Client: Which surface of the target, a TIGR00282 family metallophosphoesterase from Erysipelotrichia, does this 63-residue minibinder cover?

Target: MLRVLFVGDIVGKQGRKALSNHLPFLQEKYNYDLLIVNGENSAHGKGITKKIYDFFINLGVDCITMGNHTFSKDNIFTFIDDAGKLIRPANLEPENFGKAVHLIEFKNKKIGIFNVCGSIFMTNTTKTPFEALEKLLKDNPCDIKIVDIHAEATSEKYAFMQYFKKEVQMIVGTHTHIQTADEAIFDRCAFICDVGMTGPYNSVLGRDTDEVLTSMLDEIKTRYTISTEEAILSAVVVDIDLSELKAIKIERIQIRP

Starting binder: MTHYEKAVKYFKENGYRSAPYLERDNVGLTEDGLVEVIFNDRIWYFDLDGNLVYSEPDPDLEI

In silico complex, binder last:
Amino acid sequence: MLRVLFVGDIVGKQGRKALSNHLPFLQEKYNYDLLIVNGENSAHGKGITKKIYDFFINLGVDCITMGNHTFSKDNIFTFIDDAGKLIRPANLEPENFGKAVHLIEFKNKKIGIFNVCGSIFMTNTTKTPFEALEKLLKDNPCDIKIVDIHAEATSEKYAFMQYFKKEVQMIVGTHTHIQTADEAIFDRCAFICDVGMTGPYNSVLGRDTDEVLTSMLDEIKTRYTISTEEAILSAVVVDIDLSELKAIKIERIQIRP
Amino acid sequence: MTHYEKAVKYFKENGYRSAPYLERDNVGLTEDGLVEVIFNDRIWYFDLDGNLVYSEPDPDLEI
């Protein structure tokens, strides 16, 4: 049995703090084997830095997935090729920095963690997530496949799951910051359309409420500001049967402030 | 050029490879009439002509 905890889009300092504060409880309650986080919003809502990468590793994170903001901080270019537990979307331009797969050994099984971006309503993608994952699976044979699809369009995420459900054991969507109540198992695959964000709860998707409202209602150009309110933690926990190579359970997690 | 376009130009000219990833919502105006830009590990303040006035570390990036 493999138990995977996947924590959704970490948004800014409050999101990082919420992860740190809740991990002891989550370890006690779920006794998970593998911890994965989406870190693409972890540096002021856009990107990640080396210090934040090291912070996640020191917390015991086994793999960090990213999204369309992977290259938003210049610091990324100094460390991405040496960051062994960080993966980025395979089909995000530029393709020549970092990796899109992380391989882990667990109980004599090879576990692959994969990251792709959706193409619908997304910028800087080089190919569809279907083409991207097909190539990654061919080039990186393993027993258990876990995929973060960082995508806007719910129809694209569902089509992606339906296409891969007989080969992949876990597909989670990220990007929209709202946890969907659609977690289910299709064939051998545990799926949720969006894990949701780990970030300021009393906010607009992690952004400061007054900033967003001023921009939307008064038509005054405001600066993107991450809220300092206490964070919600959004996650899923998935049980994967290692003998039958299939997911057998998925559960949504929300810890509200 | 918009304030956003001036900021992208400044960062490209100063060697920041992430300049193409600066988004328009990272750029705003302060009450003091400065252009405030969140970029990389700093918050940058430009005058209306696109000249850098000062910058400071981004406090969100503190561990």
């Amino acid at each position: 049995m493999l138990r995977v905890l996947f924590v959704g889009d970490i948004v800014g300092k409050q999101g990082r703090k919420a992860l740190s504060n809740h991990l002891p409880f989550l370890q006690e309650k779920y006794n998970y084997d593998l911890l994965i986080v989406n870190g693409e919003n972890s540096a002021h809502g856009k990107g990640i830095t080396k210090k934040i990468y090291d912070f996640f590793i020191n917390l015991g994170v086994d793999c960090i997935t990213m999204g369309n903001h992977t290259f938003s901080k210049d610091n990324i270019f100094t460390f991405i090729d040496d960051a062994g537990k960080l993966i980025r979307p395979a089909n995000l331009e530029p393709e020549n920095f970092g990796k899109a797969v992380h391989l882990i050994e667990f109980k004599n099984k090879k576990i692959g963690i994969f990251n792709v971006c959706g193409s619908i309503f997304m910028t800087n993608t080089t190919k569809t997530p279907f083409e991207a994952l097909e190539k990654l699976l061919k080039d990186n044979p393993c027993d258990i496949k876990i995929v973060d699809i960082h995508a806007e369009a719910t129809s694209e995420k569902y089509a992606f799951m339906q296409y891969f459900k007989k080969e992949v054991q876990m597909i989670v969507g990220t990007h929209t910051h709202i946890q969907t109540a659609d977690e289910a198992i299709f064939d051998r695959c545990a799926f949720i359309c969006d894990v949701g964000m780990t970030g300021p709860y009393n906010s607009v998707l992690g952004r400061d409420t007054d900033e967003v409202l001023t921009s939307m209602l008064d038509e005054i150009k405001t600066r993107y500001t991450i809220s300092t309110e206490e964070a919600i933690l959004s996650a899923v926990v998935v049980d994967i049967d290692l003998s039958e190579l299939k997911a057998i359970k998925i559960e949504r997690i929300q810890i509200r402030p | 050029m918009t304030h956003y376009e001036k900021a992208v130009k400044y960062f490209k000219e100063n060697g920041y490879r992430s300049a193409p990833y600066l988004e328009r919502d990272n750029v705003g105006l302060t009450e003091d009439g400065l252009v405030e830009v969140i970029f990389n590990d700093r918050i940058w303040y430009f005058d209306l002509d696109g000249n850098l006035v000062y910058s400071e570390p981004d406090p969100d990036l503190e561990i």

Consultant: It covers a patch of loops and neighboring helices, rich in lysine and arginine, with an aspartate and several aromatic side chains among them. The binder reaches it mostly through its own loops. Every structure and binding effect here is computed rather than measured.

Client: Each step builds on the running best, initially the starting binder. What does E36Q do in the second strand?

Consultant: The prediction is essentially level, so E36 stays. Its salt bridge with target R223 becomes a hydrogen bond, and glutamine still rests against the arginine. A neutral polar partner seems sufficient here.

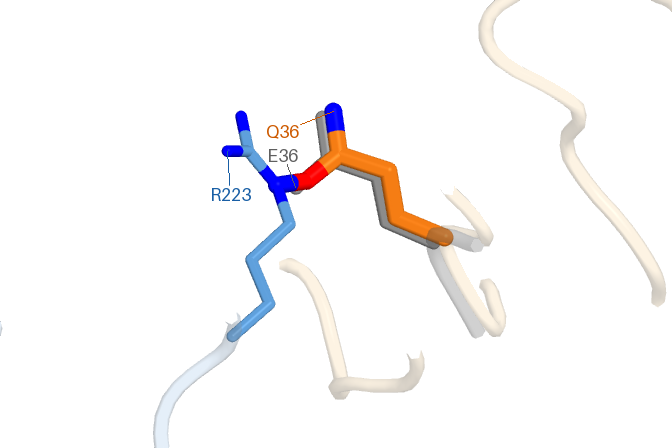
E36Q beside target R223, with the old side chain in gray, the new one in orange and target residues in blue. Throughout, dashed lines are the polar contacts of just the one model drawn; the discussion ignores those that don't recur across predictions.

Client: And D25V, in a loop?

Consultant: It comes out behind and is dropped. Binder D25 forms a salt bridge with target K46, lies against target Y224 and hydrogen-bonds to it backbone to backbone. With valine the binder cannot be placed reliably, perhaps because the charge pairing helps hold this loop in position.

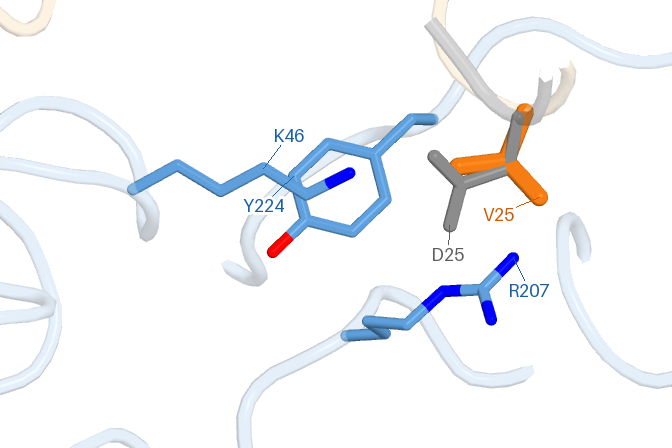
D25V with target K46, R207 and Y224.

Client: What about N26Q, next door?

Consultant: That is computed to be favorable and becomes the running best. Asparagine hydrogen-bonds to target K46, whereas glutamine, one methylene longer, only leans against it. The contacts do not explain the gain.

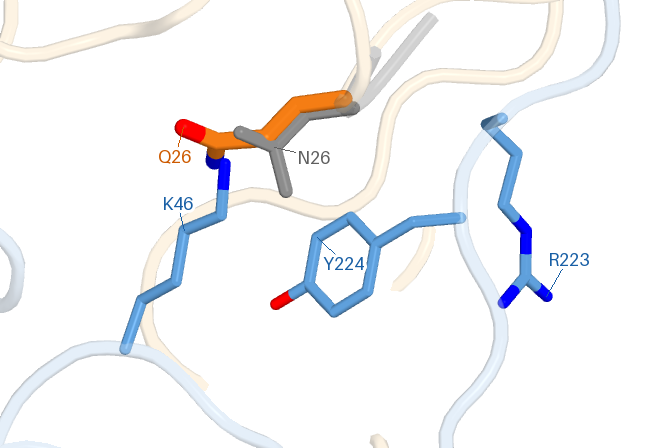
N26Q near target K46, R223 and Y224.

Client: How does V27L fare in the first strand?

Consultant: It falls far behind in the prediction and is discarded. Binder V27 only grazes target T222 and R223, yet leucine leaves no dependable model of the complex. Valine's compact, beta-branched shape suits strands, so it may support the binder's own structure.

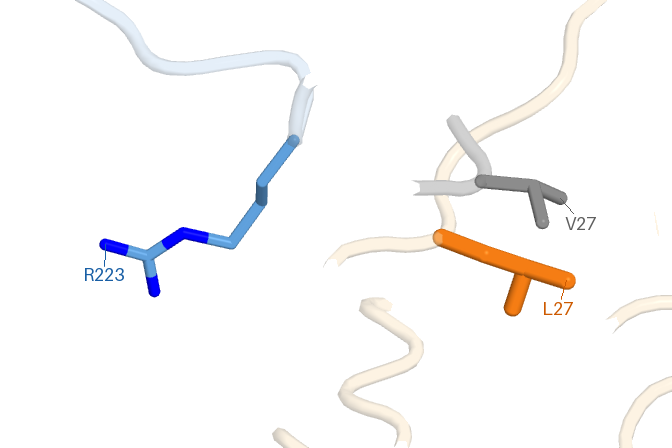
V27L beside target R223.

Client: What happens with the loop edits R17F+N40R?

Consultant: Together they are computed to be strongly unfavorable, and neither is kept. Binder R40 gains a salt bridge with target D74 but loses asparagine's hydrogen bond to that residue's backbone. F17 gives up arginine's contacts with target D74 and F77, and binder Y16 and S18 lose contacts with D74 too. The disrupted network probably outweighs the new charge pair, though neither edit can be blamed alone.

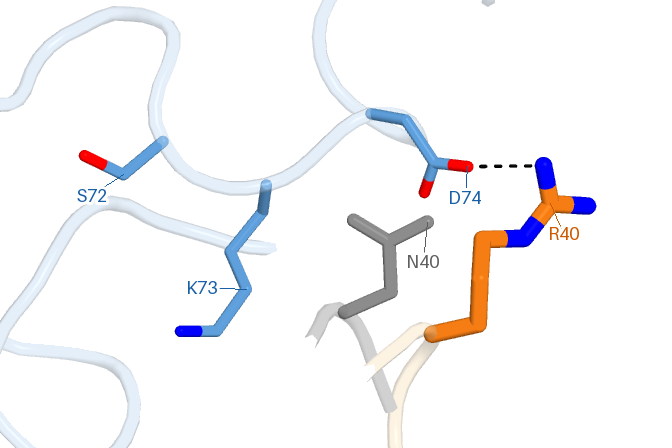
N40R with target S72, K73 and D74.

Client: And N40T by itself?

Consultant: It makes no real difference to the prediction, so N40 remains. Threonine still touches target D74 without the hydrogen bond to its backbone, and binder D25 loses a salt bridge to target R207. Neither bond appears essential here.

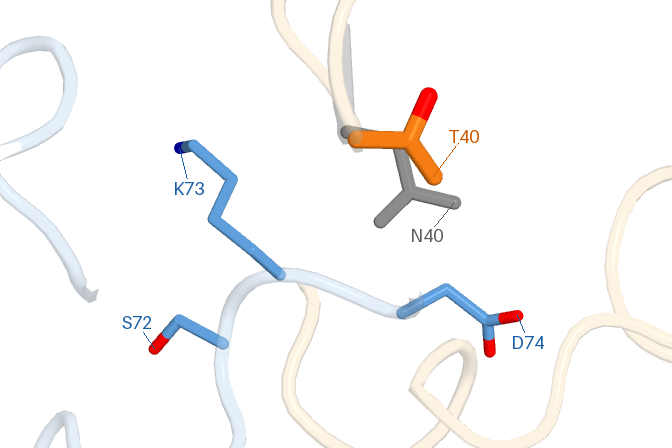
N40T with target S72, K73 and D74.

Client: What does G28S do in the first strand?

Consultant: It comes out about even and is not adopted. Serine settles against target K221 and T222, which glycine hardly reaches, and binder R17 and S18 gain contacts. However, binder D25 loses its backbone bond to target Y224, and binder I38 and D58 lose contacts with target H44. The changes may cancel.

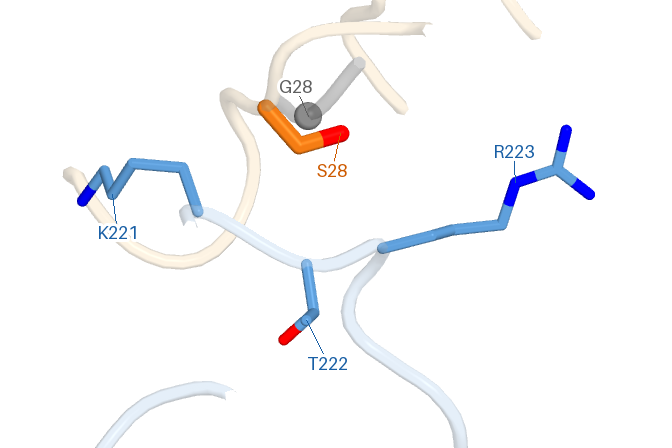
G28S alongside target K221, T222 and R223.

Client: How about H3F+D60E?

Consultant: The pair comes out ahead in the prediction, joining N26Q in the running best. Binder position 3, in the first helix, has no lasting target contact either way. In its loop, E60 preserves what aspartate does: it nestles against target G12, K13 and H44, hydrogen-bonds to the K13 and H44 backbones, and holds target R16 by a salt bridge and a backbone bond. Binder L61 newly meets target T49. The longer acid may seat this loop better, but the step does not separate the two edits.

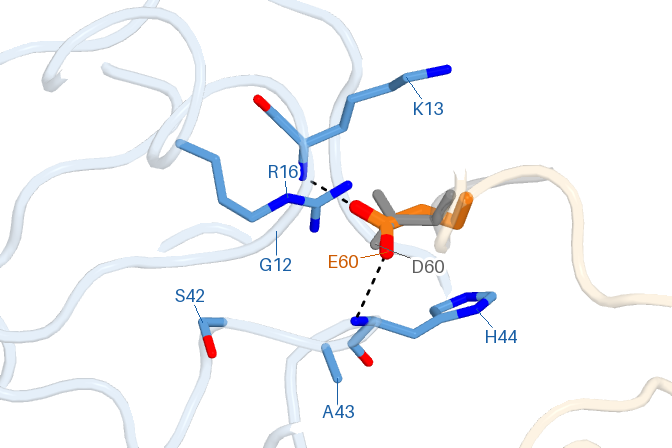
D60E among target G12, K13, R16 and H44.

Client: What comes of D25L?

Consultant: It is computed to be highly unfavorable, so D25 stays. Leucine cannot pair with target K46, and it loses contact with target Y224. The binder also shifts: its S18 loses hydrogen bonds to the target's F71 and D74 backbones, and its Y21 leaves F71 for target P94 and N124. As with valine, a hydrocarbon seems a poor substitute for this acid.

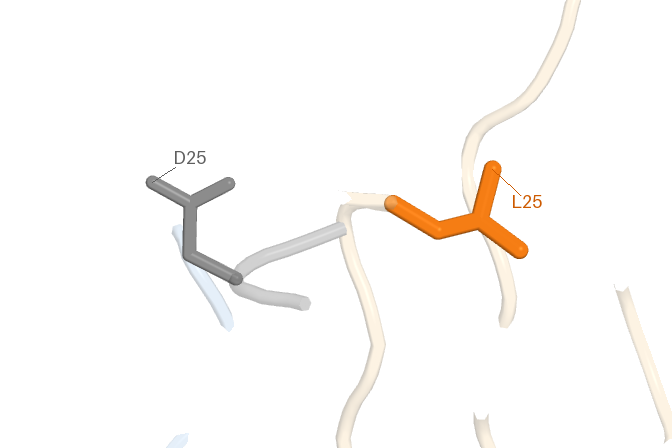
D25L, with the old binder laid onto the new pose and no target residue close enough to draw.

Client: And G28Q+I63Q?

Consultant: That combination lands far behind and is set aside. Binder Q28 gains contact with target K221, T222 and R223, including a hydrogen bond to the T222 backbone. At the binder's tail, Q63 all but leaves the patch that isoleucine covers, target K51, I52 and F55. Binder S18 and D25 also lose hydrogen bonds to the target backbone. Uncovering that largely hydrophobic patch is a plausible cost, but either edit could be responsible.

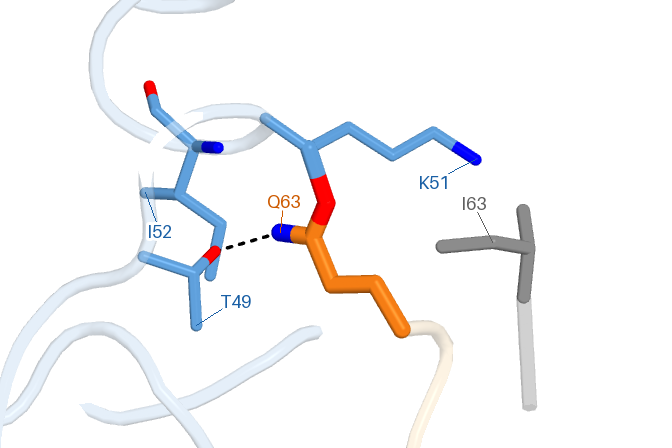
I63Q near target T49, K51 and I52, with the old binder laid onto the new pose.

Client: What does the loop edit S18Y give?

Consultant: A large predicted setback, so serine is retained. Binder S18 hydrogen-bonds to the backbones of target F71 and D74. Tyrosine lies against target D74 and F77 without those bonds, while binder Y16 and R17 lose their hold there. Binder D41 gains a bond to target N75, but the ring is probably too bulky for this close approach.

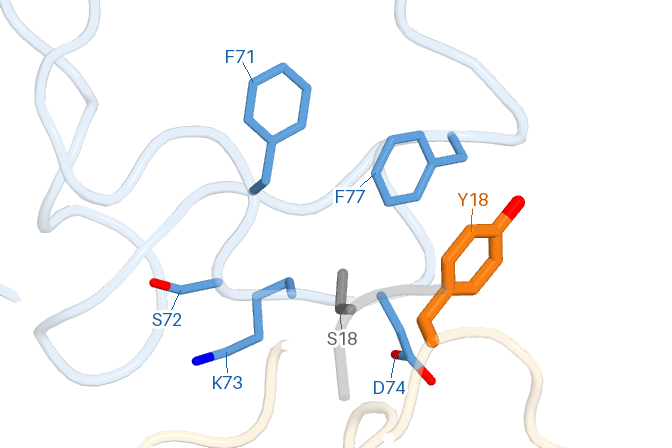
S18Y among target F71, D74 and F77.

Client: How does Y21F+V27L turn out?

Consultant: Far behind in the prediction, and neither edit carries forward. Binder Y21, in a loop, touches target F71 and hydrogen-bonds to the backbone of target E93. Phenylalanine lacks the hydroxyl, but there is no trustworthy complex to inspect. V27L alone has the same effect, so this says little about Y21F.

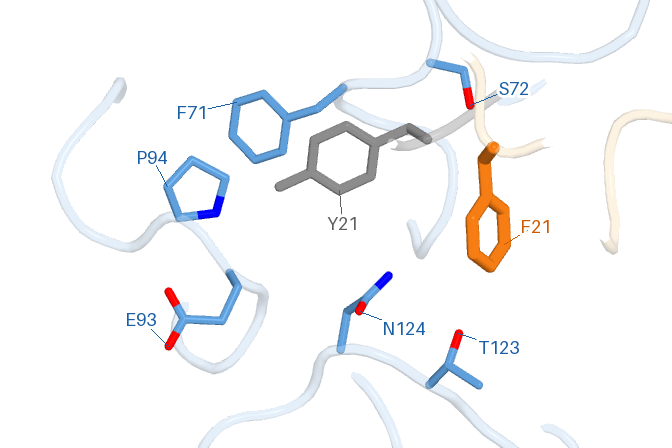
Y21F near target F71, E93, P94 and N124.

Client: And Y21I?

Consultant: This edit is computed to be favorable and enters the running best. Isoleucine keeps the contact with target F71 and gives up the bond to target E93. Elsewhere, binder E23 settles against target K46 and binder D41 bonds to target N75, while binder S18 loses its bond to the target's D74 backbone. Hydrophobic contact with F71 seems to matter more than tyrosine's ring or hydroxyl.

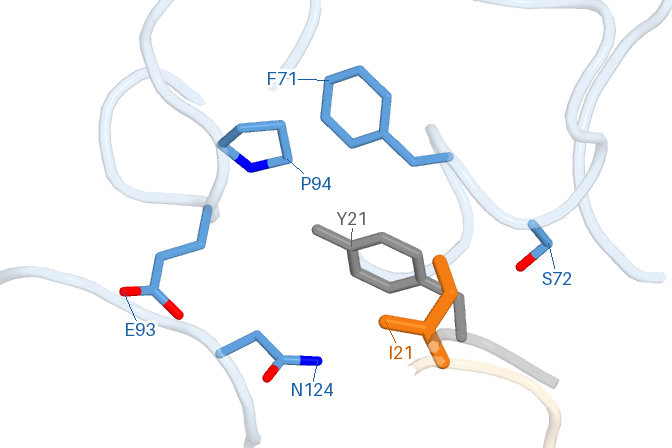
Y21I near target F71, E93, P94 and N124.

Client: What about V27E+G28D?

Consultant: They come out far behind, leaving the running best unchanged. The original residues only brush the target around T222 and R223, and with two acids the binder's placement becomes uncertain. Despite the positive charges nearby, they may disturb the strand or repel the binder's own acids. Their separate effects are unknown.

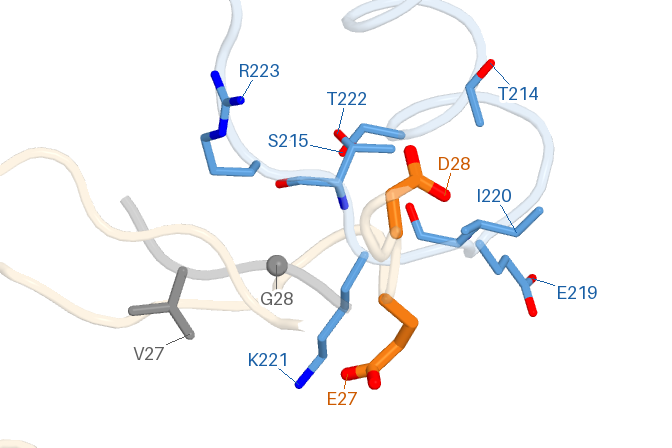
V27E+G28D near target K221, T222 and R223, with the variant laid onto the earlier design's pose.

Client: How does V27L do on the present running best?

Consultant: Again it is computed to be strongly unfavorable and is dropped. Valine's light touch on target T222 and R223 gives way to no convincing bound arrangement. The repeat supports a structural role for valine, since those faint contacts explain little.

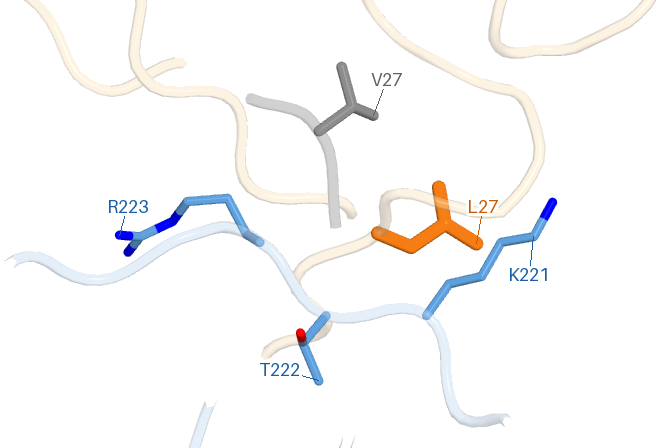
V27L near target K221, T222 and R223, with the variant laid onto the earlier design's pose.

Client: What is the outcome for D25K?

Consultant: The prediction puts it far behind, so aspartate stays. In the running best, D25 forms salt bridges with target K46 and R207 and keeps its backbone bond to target Y224. Lysine yields no reliable placement, plausibly because it brings positive charge to an already positive site.

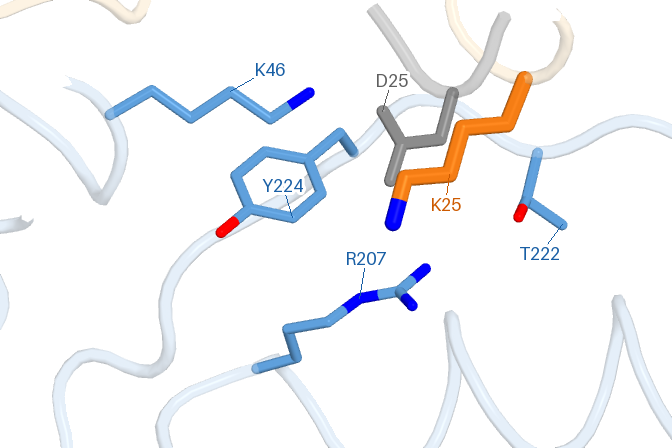
D25K with target K46, R207 and Y224.

Client: And the loop edit D58L?

Consultant: It comes out behind by a wide margin and is not kept. Binder D58 rests against target H44 and hydrogen-bonds to it. Leucine is similar in shape but its side chain cannot make that bond, which may be why no well-defined complex emerges.

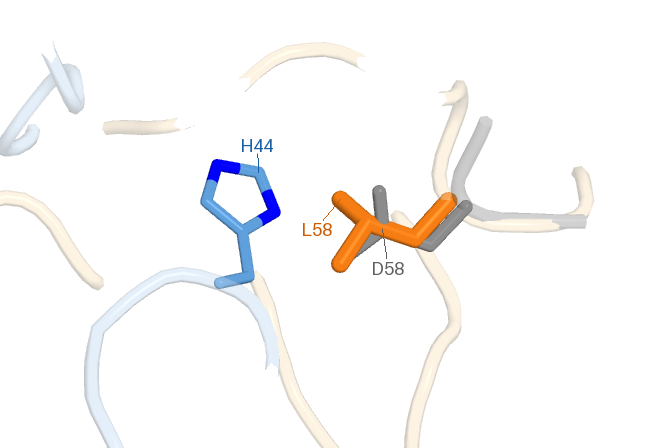
D58L beside target H44, with the variant laid onto the earlier design's pose.

Client: Which design is best overall?

Consultant: The one carrying H3F+Y21I+N26Q+D60E. It comes out far ahead of the start in the prediction, with a confidently modelled interface.

Its sequence: MTFYEKAVKYFKENGYRSAPILERDQVGLTEDGLVEVIFNDRIWYFDLDGNLVYSEPDPELEI

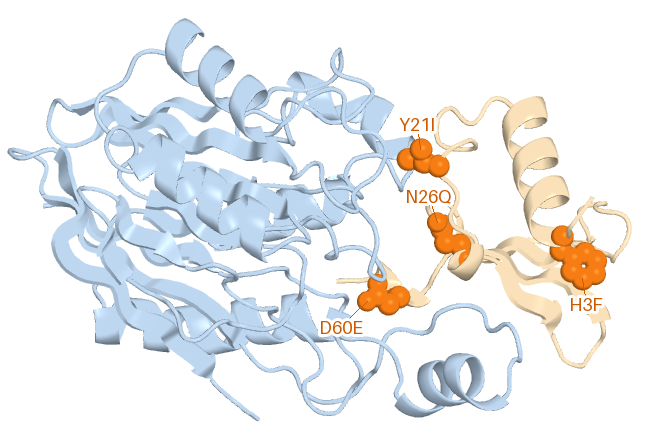
The whole final complex, with the target pale blue, the binder pale orange and side chains that differ from the start as orange spheres.

Client: So what does this target want from a binder?

Consultant: The predictions favor well-placed acids facing its basic residues: binder E23 at target K46, binder D25 at target K46 and R207, binder D58 at target H44, and binder E60 at target R16. Binder E36 pairs with target R223, though glutamine does about as well.

Around target D74, they favor a close fit from binder positions 16 to 18, with a small hydrogen-bonding residue at 18 and asparagine or threonine at 40. Hydrophobic contacts complete the modelled interface: binder I21 on target F71, binder I38 on target H44, R223 and Y224, binder L61 on target A43 and T49, and binder I63 on target I52 and F55. Glutamine is preferred to asparagine at binder position 26.

The predictions argue against hydrophobic or positive residues at binder position 25, a bulky ring at 18, and leucine at 27 or 58. R17F+N40R, G28Q+I63Q and V27E+G28D are unfavorable as pairs. A new salt bridge or hydrogen bond need not repay a disturbed network, and a residue that scarcely meets the target, like binder V27, can still be worth keeping.